The target is a PqqD family protein from an Acidobacteriota bacterium.

Target sequence (residues cited without a prefix): MQYFIRSESVVSRVIAGETLIIPVRKGVGDLASIYSLNPVATVIWQAIQQPCHKQEIVTAIEQEFAGDRQQIEHDVDSFLDEMHSAGLIAPVEPRALGVSA

Starting antibody Fv (heavy chain H: and light chain L:, each numbered sequentially): VH: QVQLVESGGGLVKPGGSLRLSCAASGFTFSNNPMNWVRQAPGKGLEWVGRINSKDYGYTTDHAAPVKGRFAISRDDSENTLYLQMNSLKTEDTAVYYCTTFTVSGRFILVIDFDVWGQGTMVTVSS VL: DIQMTQSPSSLSASVGDRVTITCRAGQSTEGLYNWYQQKPGKAPKLLIYADDFLQSGVPSRFSGSGSGTDFTLTISSLQREDFATYYCQQLDEYWSFGGGTKVEIK

Predicted starting complex, target first:
Amino acid sequence: MQYFIRSESVVSRVIAGETLIIPVRKGVGDLASIYSLNPVATVIWQAIQQPCHKQEIVTAIEQEFAGDRQQIEHDVDSFLDEMHSAGLIAPVEPRALGVSA
Amino acid sequence: QVQLVESGGGLVKPGGSLRLSCAASGFTFSNNPMNWVRQAPGKGLEWVGRINSKDYGYTTDHAAPVKGRFAISRDDSENTLYLQMNSLKTEDTAVYYCTTFTVSGRFILVIDFDVWGQGTMVTVSS
Amino acid sequence: DIQMTQSPSSLSASVGDRVTITCRAGQSTEGLYNWYQQKPGKAPKLLIYADDFLQSGVPSRFSGSGSGTDFTLTISSLQREDFATYYCQQLDEYWSFGGGTKVEIK
């Protein structure tokens, strides 16, 4: 079971109702972009304020949006892939977090 | 290419009305909040207002001097932003720009850069 | 309505000079602070975003710094093409612009 955490290289702010993800330090050729999250991505980002696993993220989405669970899982996978590729989150093992449940 | 083009400016008498348009191309207009900024001749920049994207319910915010007189709207099917100006005053005389920070992507939207139109001149004079 | 006080309102400098423009926000916020360049007859162009990030394509002689309510744009070695008016901006619920600084090259 894979947990996800937010990168320490970014912070988030809410500006004019949008969630923006802002790099903490100037990029040395990699993370220098600012990101805006759509409403679905915002719920996902809020769910990972603390380390959490994919099923917790899917549950948070189901509570906020109507939709087929299979499609929600696919969208969450796509979100996590985009976030990871951008360097905004990282997968982590539960043992590394000291979390058992 | 990414482009914004304003139109609809002209000469109008105090108390009159005018509607400005801003045609967008080269980016996904429906994902972007959009802003109006004006600049009186020889003066600085002044924010007029903003309209959010469909995902945020098209909510609007206006600067205090224009609140209640100006209305911002958009038509995502025509990639067009509008500014309805009513009860115009001489101090509304300015070049009006539409502007945004372009975004790209699906769930996480990369903010790429600012884009501005060329501006359209509104003159409010007796 | 947050006031942005920008100084100086104008300055003259020679090519190669270091130029510093300051901007003070009336109140510190969680907003973003940007700097724009505007040449006569043209729309503004972003130089610095989110306090100190350099926009792509902007020469490295431009830099931003500051914290809280005080922000600075620096041009380390002024070039002929840097003749323009510069604006600071606080981007929050409302956008607030400074009054502008006209830079004239001697």

All structures and outcomes described here are computed predictions, and none has been checked by experiment.

## Round 1: H:N52K and L:D52S

In CDR-H2, H:N52 only grazes target A16, while L:D52 in CDR-L2 has no lasting contact. Probably, replacing them with lysine and serine leaves the modelled binder holding the target more tightly. This variant becomes the reference, the best design so far, on which further replacements are made.

H:K52 hydrogen-bonds to the backbone of A16, and L:S52 still has no steady partner. Lysine's longer reach plausibly explains the gain, although either replacement could contribute.

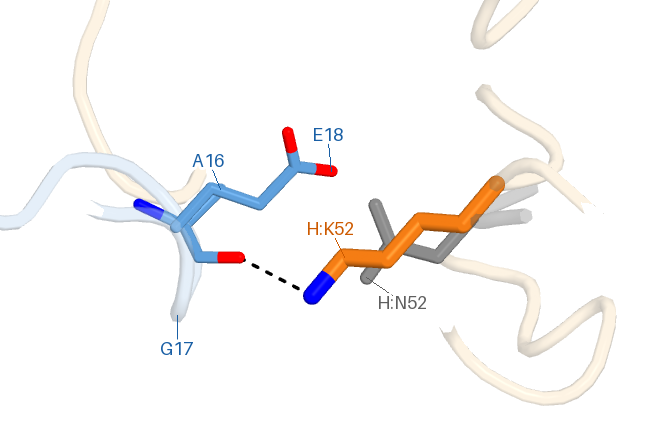
H:N52K beside target A16, G17 and E18, with the old side chain gray, the new one orange and target residues blue. In every panel, a dashed line is a polar contact in that particular model; the text follows the consensus of the predictions, so the two can differ.

## Round 2: H:L109F and L:G31Y

H:L109 in CDR-H3 rests against target S36 and pairs with it backbone to backbone. The backbone of L:G31 in CDR-L1 hydrogen-bonds to target R13. Under these replacements, predicted binding is essentially unaffected, and the reference stands.

H:F109 keeps both interactions with S36, whereas L:Y31 loses the bond to R13. There appears to be room for a larger side chain at H:109.

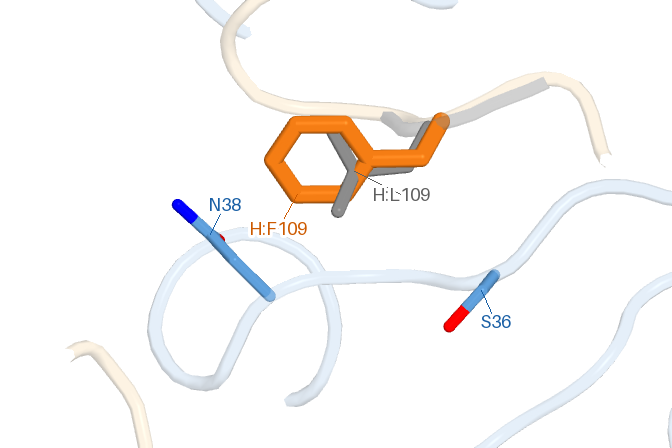
H:L109F with target S36 and N38.

## Round 3: L:Y49K and L:E93K

Framework residue L:Y49 lies against target I34, and L:E93 in CDR-L3 brushes A16. Following the two lysine replacements, the complex shows about the same computed binding, so neither is kept.

L:K49 still meets I34, perhaps using its hydrocarbon stem in place of the ring. L:K93 remains peripheral, and H:I111 adds contact with target Y35.

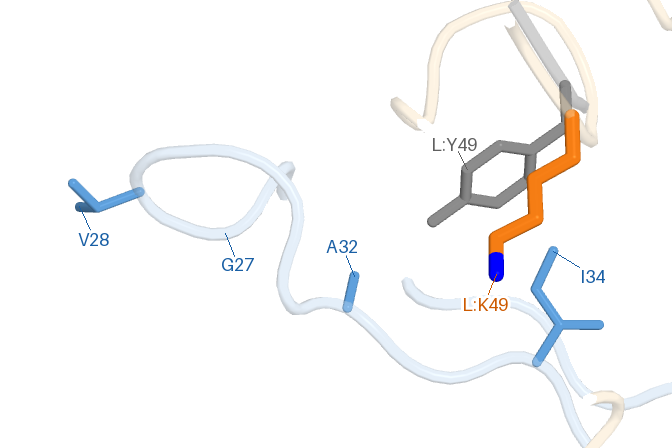
L:Y49K with target G27, V28, A32 and I34.

## Round 4: H:V110W and L:F53Q

H:V110 in CDR-H3 touches target Y35, while L:F53 in CDR-L2 spreads across P23, R25, K26, G27 and A32. The model suggests that these replacements leave affinity lower than before, and they are dropped.

H:W110 finds no partner beyond Y35, and L:Q53 has no stable hold on the target. Losing the aromatic ring's broad contact is a likely cost, though the bulky tryptophan may share the blame.

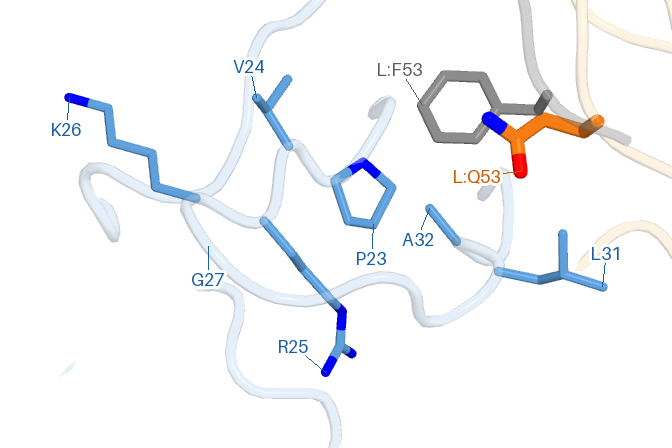
L:F53Q with target P23, R25, K26, G27 and A32.

## Round 5: H:Y56D and L:D92S

H:Y56 in CDR-H2 sits against target E18 and P39 and hydrogen-bonds to the backbone of L37. L:D92 in CDR-L3 only skims I15 and A16. The predicted effect of the pair on binding is strongly negative, so the reference stays.

The variant cannot be placed reliably on the target, leaving its contacts unknown. Aspartate at H:56 would remove the ring and bring a negative charge near E18, both plausible penalties.

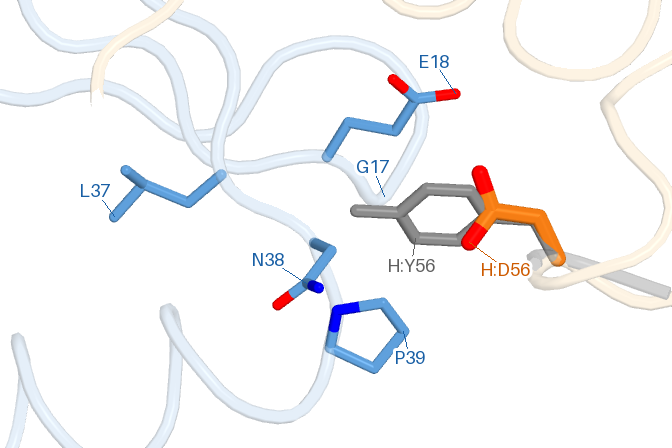
H:Y56D laid onto the reference's pose, with target E18, L37, N38 and P39.

## Round 6: H:V110K and L:L91E

H:V110 contacts target Y35, and L:L91 in CDR-L3 just reaches I15. In silico, these replacements should raise affinity for the target, and both enter the reference.

H:K110 lies along S33 as well as Y35, while L:E91 stays marginal. L:F53 also gains contact with I22 and I34. A long, flexible side chain may follow this target strand better than valine or tryptophan does, but the lysine is not tested alone.

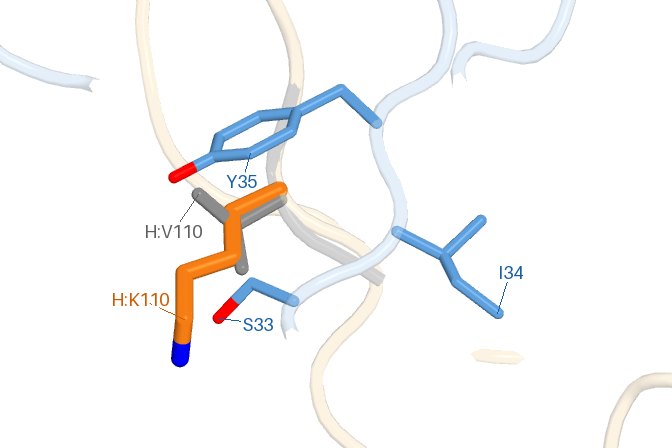
H:V110K with target S33, I34 and Y35.

## Round 7: H:Y56L and H:L109P

H:Y56 engages target E18, L37 and P39, and H:L109 pairs with the backbone of S36. Probably, leucine and proline here leave the modelled binder gripping far less tightly. Both are discarded.

No dependable bound arrangement emerges. Proline lacks an amide hydrogen and restricts the backbone, so it could disrupt pairing with S36. Leucine at H:56 also gives up the flat aromatic face.

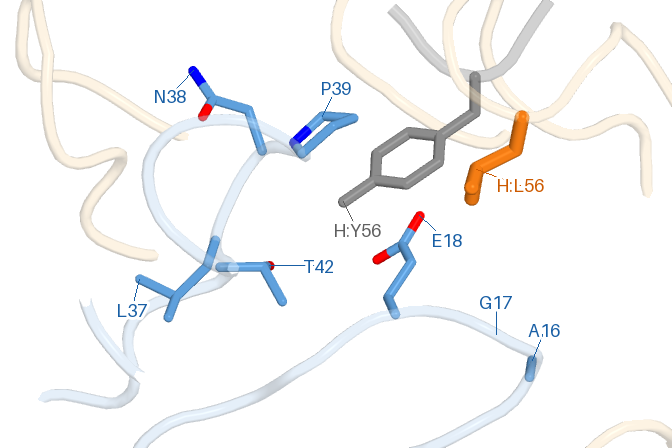
H:Y56L with target E18, L37, N38 and P39.

## Round 8: H:L109V and L:D51Q

H:L109 leans on target S36, whereas L:D51 in CDR-L2 has no consistent partner. Under these replacements, binding is predicted to be much worse, and the reference is retained.

H:V109 preserves both the packing and the backbone bond, and L:Q51 remains unengaged, so the contacts do not explain the drop. Valine's shorter, branched shape or the lost charge at L:51 might matter.

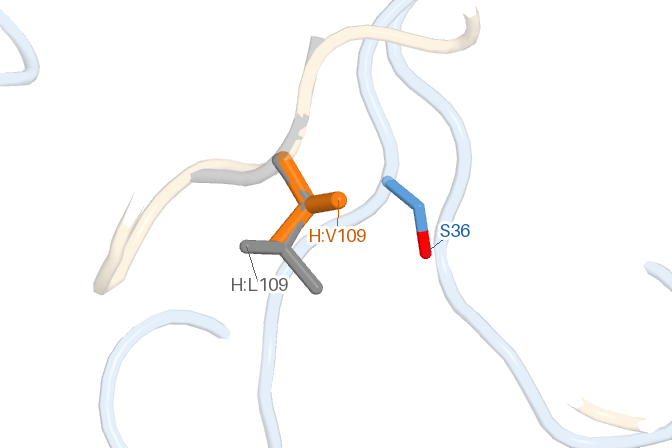
H:L109V with target S36.

## Round 9: H:I108F and H:L109N

H:I108 in CDR-H3 nestles among target Y35, L37, E82, M83 and L88, with a backbone hydrogen bond to E82. Its neighbor H:L109 covers S36. Following these replacements, the modelled complex shows impaired binding, and neither is adopted.

H:F108 additionally reaches F79 and A86, but both it and H:F107 lose their backbone bonds to E82. H:N109 keeps the pairing with S36 but no longer packs there. The ring may crowd this largely hydrophobic pocket, or the lost packing may be responsible.

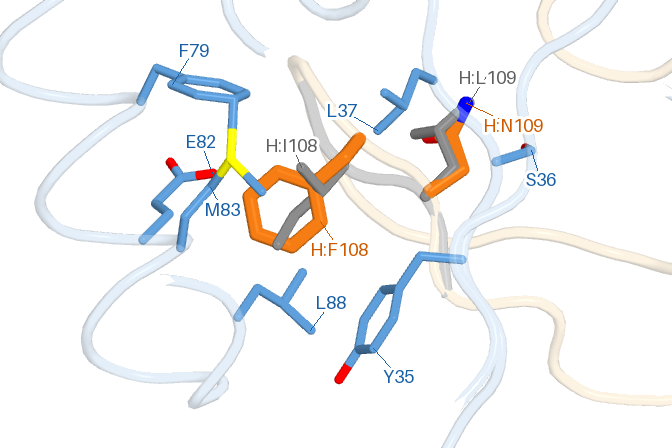
H:I108F and H:L109N with target Y35, S36, L37, F79, E82, M83 and L88.

## Round 10: H:Y56F and H:I108V

H:Y56 bonds to target L37 while resting on E18 and P39, and H:I108 fills the pocket between Y35 and M83. The model suggests that trimming both leaves affinity about where it was, so the reference holds.

H:F56 loses the hydrogen bond but keeps its packing and adds N38. H:V108 exchanges L88 for F79. Elsewhere, L:E30 and L:Y49 gain hydrogen bonds to R13 and A32 respectively, while L:F53 lets go of I22 and I34. These small shifts may cancel.

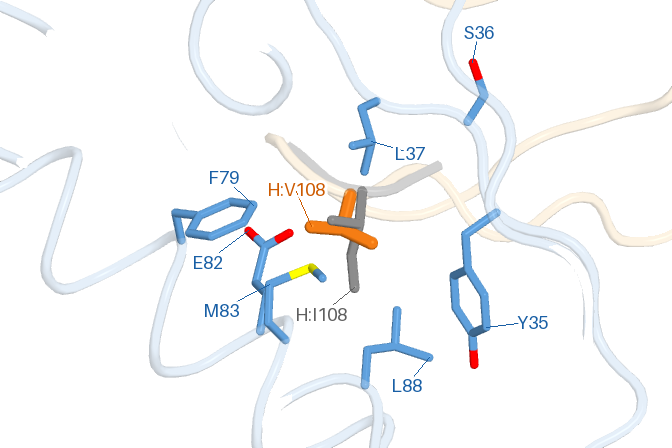
H:I108V with target Y35, L37, F79, E82, M83 and L88.

## Round 11: H:Y56F and L:F53Y

H:Y56 offers its hydroxyl to target L37, and L:F53 contacts I22, P23, K26, A32 and I34. The computed effect of these replacements on binding is roughly neutral, and neither is carried forward.

H:F56 stays against E18 and P39, again suggesting that the ring matters more than the hydroxyl. L:Y53 hydrogen-bonds to the backbone of P23 but loses I22 and K26, possibly an even trade.

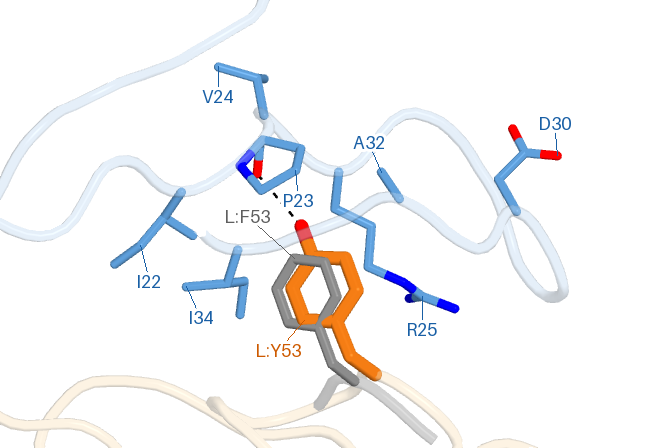
L:F53Y with target I22, P23, A32 and I34.

## Round 12: H:L109D and L:F53W

H:L109 sits on target S36, and L:F53 covers the patch around P23 and I34. In silico, these replacements should lower affinity sharply, so the reference is unchanged.

H:D109 retains its S36 contacts, but nearby H:F107 swaps its backbone pairing with N38 for a different hydrogen bond to that residue. L:W53 gains R25 and loses I22 and A32. Aspartate, a poor strand former, may unsettle CDR-H3, and tryptophan may fit its patch less well.

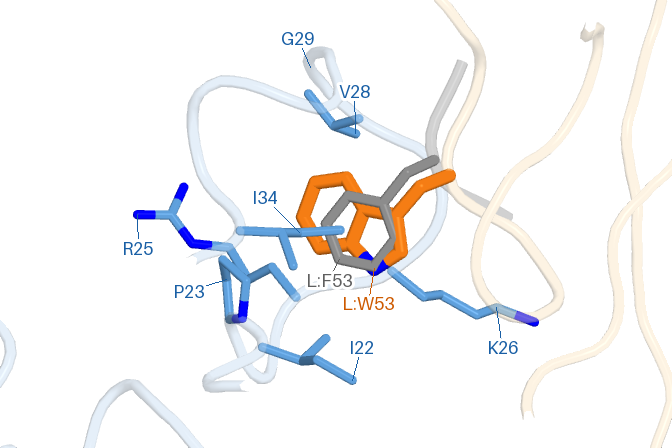
L:F53W with target I22, P23, R25, K26 and I34.

## Round 13: H:L109G and L:D92Y

H:L109 meets target S36 with both side chain and backbone, while L:D92 lightly touches I15 and A16. Probably, these replacements leave the binder less tightly bound in the model, and they are set aside.

H:G109 keeps only the backbone bond, and H:F107 loses its pairing with N38. L:Y92 merely brushes V14, I15 and A16. Glycine's flexibility and missing side chain plausibly loosen the loop.

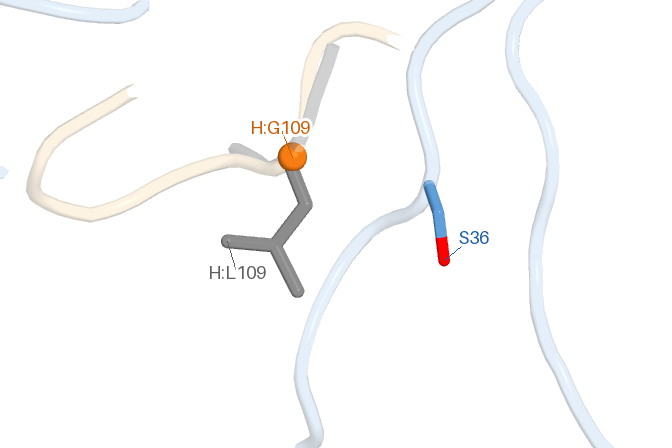
H:L109G with target S36.

## Round 14: H:L109K and L:D92F

The same positions change again: H:L109 on target S36, and L:D92 at the fringe of I15 and A16. Following these replacements, the complex shows improved predicted binding and becomes the reference.

H:K109 maintains both S36 interactions, and L:F92 makes only glancing contact. H:Y56 and H:R106 gain contacts with N38, while H:F107 picks up V40 and gives up S78 and its bond to E82. Lysine may support the loop much as leucine does while allowing it to settle differently, though L:F92 could also contribute.

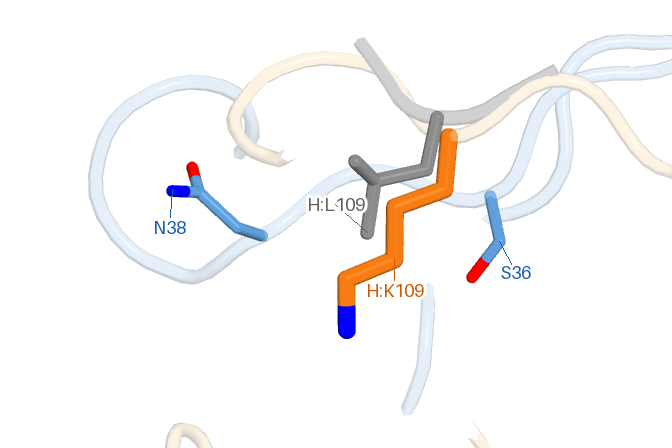
H:L109K with target S36 and N38.

## Round 15: H:I111L and L:L32F

H:I111 in CDR-H3 lies against target I34 and pairs with its backbone. L:L32 in CDR-L1 touches R13 and I15. The model suggests that these replacements leave affinity much as it was, and the reference remains.

H:L111 keeps its contacts and adds Y35 and S36, while L:F32 extends to L20 and I22. Touching more residues evidently need not improve predicted binding.

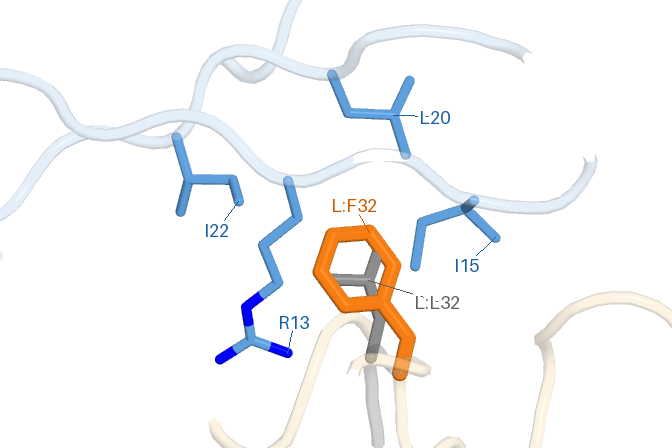
L:L32F with target R13, I15, L20 and I22.

## What the predictions favor

The best design is the round 14 reference, carrying H:N52K, H:L109K, H:V110K, L:D52S, L:L91E and L:D92F. It is predicted to bind far better than the starting antibody.

Final sequence: VH: QVQLVESGGGLVKPGGSLRLSCAASGFTFSNNPMNWVRQAPGKGLEWVGRIKSKDYGYTTDHAAPVKGRFAISRDDSENTLYLQMNSLKTEDTAVYYCTTFTVSGRFIKKIDFDVWGQGTMVTVSS VL: DIQMTQSPSSLSASVGDRVTITCRAGQSTEGLYNWYQQKPGKAPKLLIYADSFLQSGVPSRFSGSGSGTDFTLTISSLQREDFATYYCQQEFEYWSFGGGTKVEIK

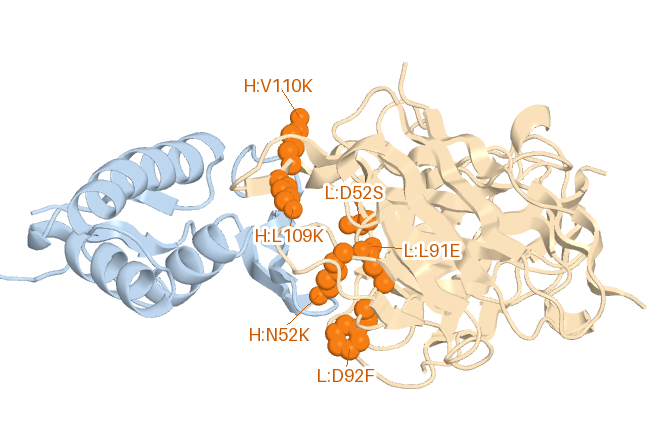
The whole final complex, with the target pale blue, the binder pale orange and side chains that differ from the start as orange spheres.

The predictions favor a CDR-H3 that runs alongside the target's strand, with the backbones of H:107, H:109 and H:111 paired to N38, S36 and I34. H:F107 and an aliphatic residue at H:108 cover the adjoining hydrophobic surface. Long side chains suit H:109, and the best design has lysine both there and at H:110.

Around this core, they favor an aromatic ring at H:56 against P39, a long hydrogen-bond donor at H:52 for A16, and phenylalanine or tyrosine at L:53 over P23 and I34. In the final model, L:D51 forms a salt bridge with R13 and L:S52 hydrogen-bonds to R25, which argues for keeping both.

Because every replacement comes in a pair, individual preferences remain inferences. With that caution, the predictions argue against proline, glycine, valine, asparagine or aspartate at H:109, extra aromatic bulk at H:108, H:110 or L:53, and removing the ring at H:56 or L:53.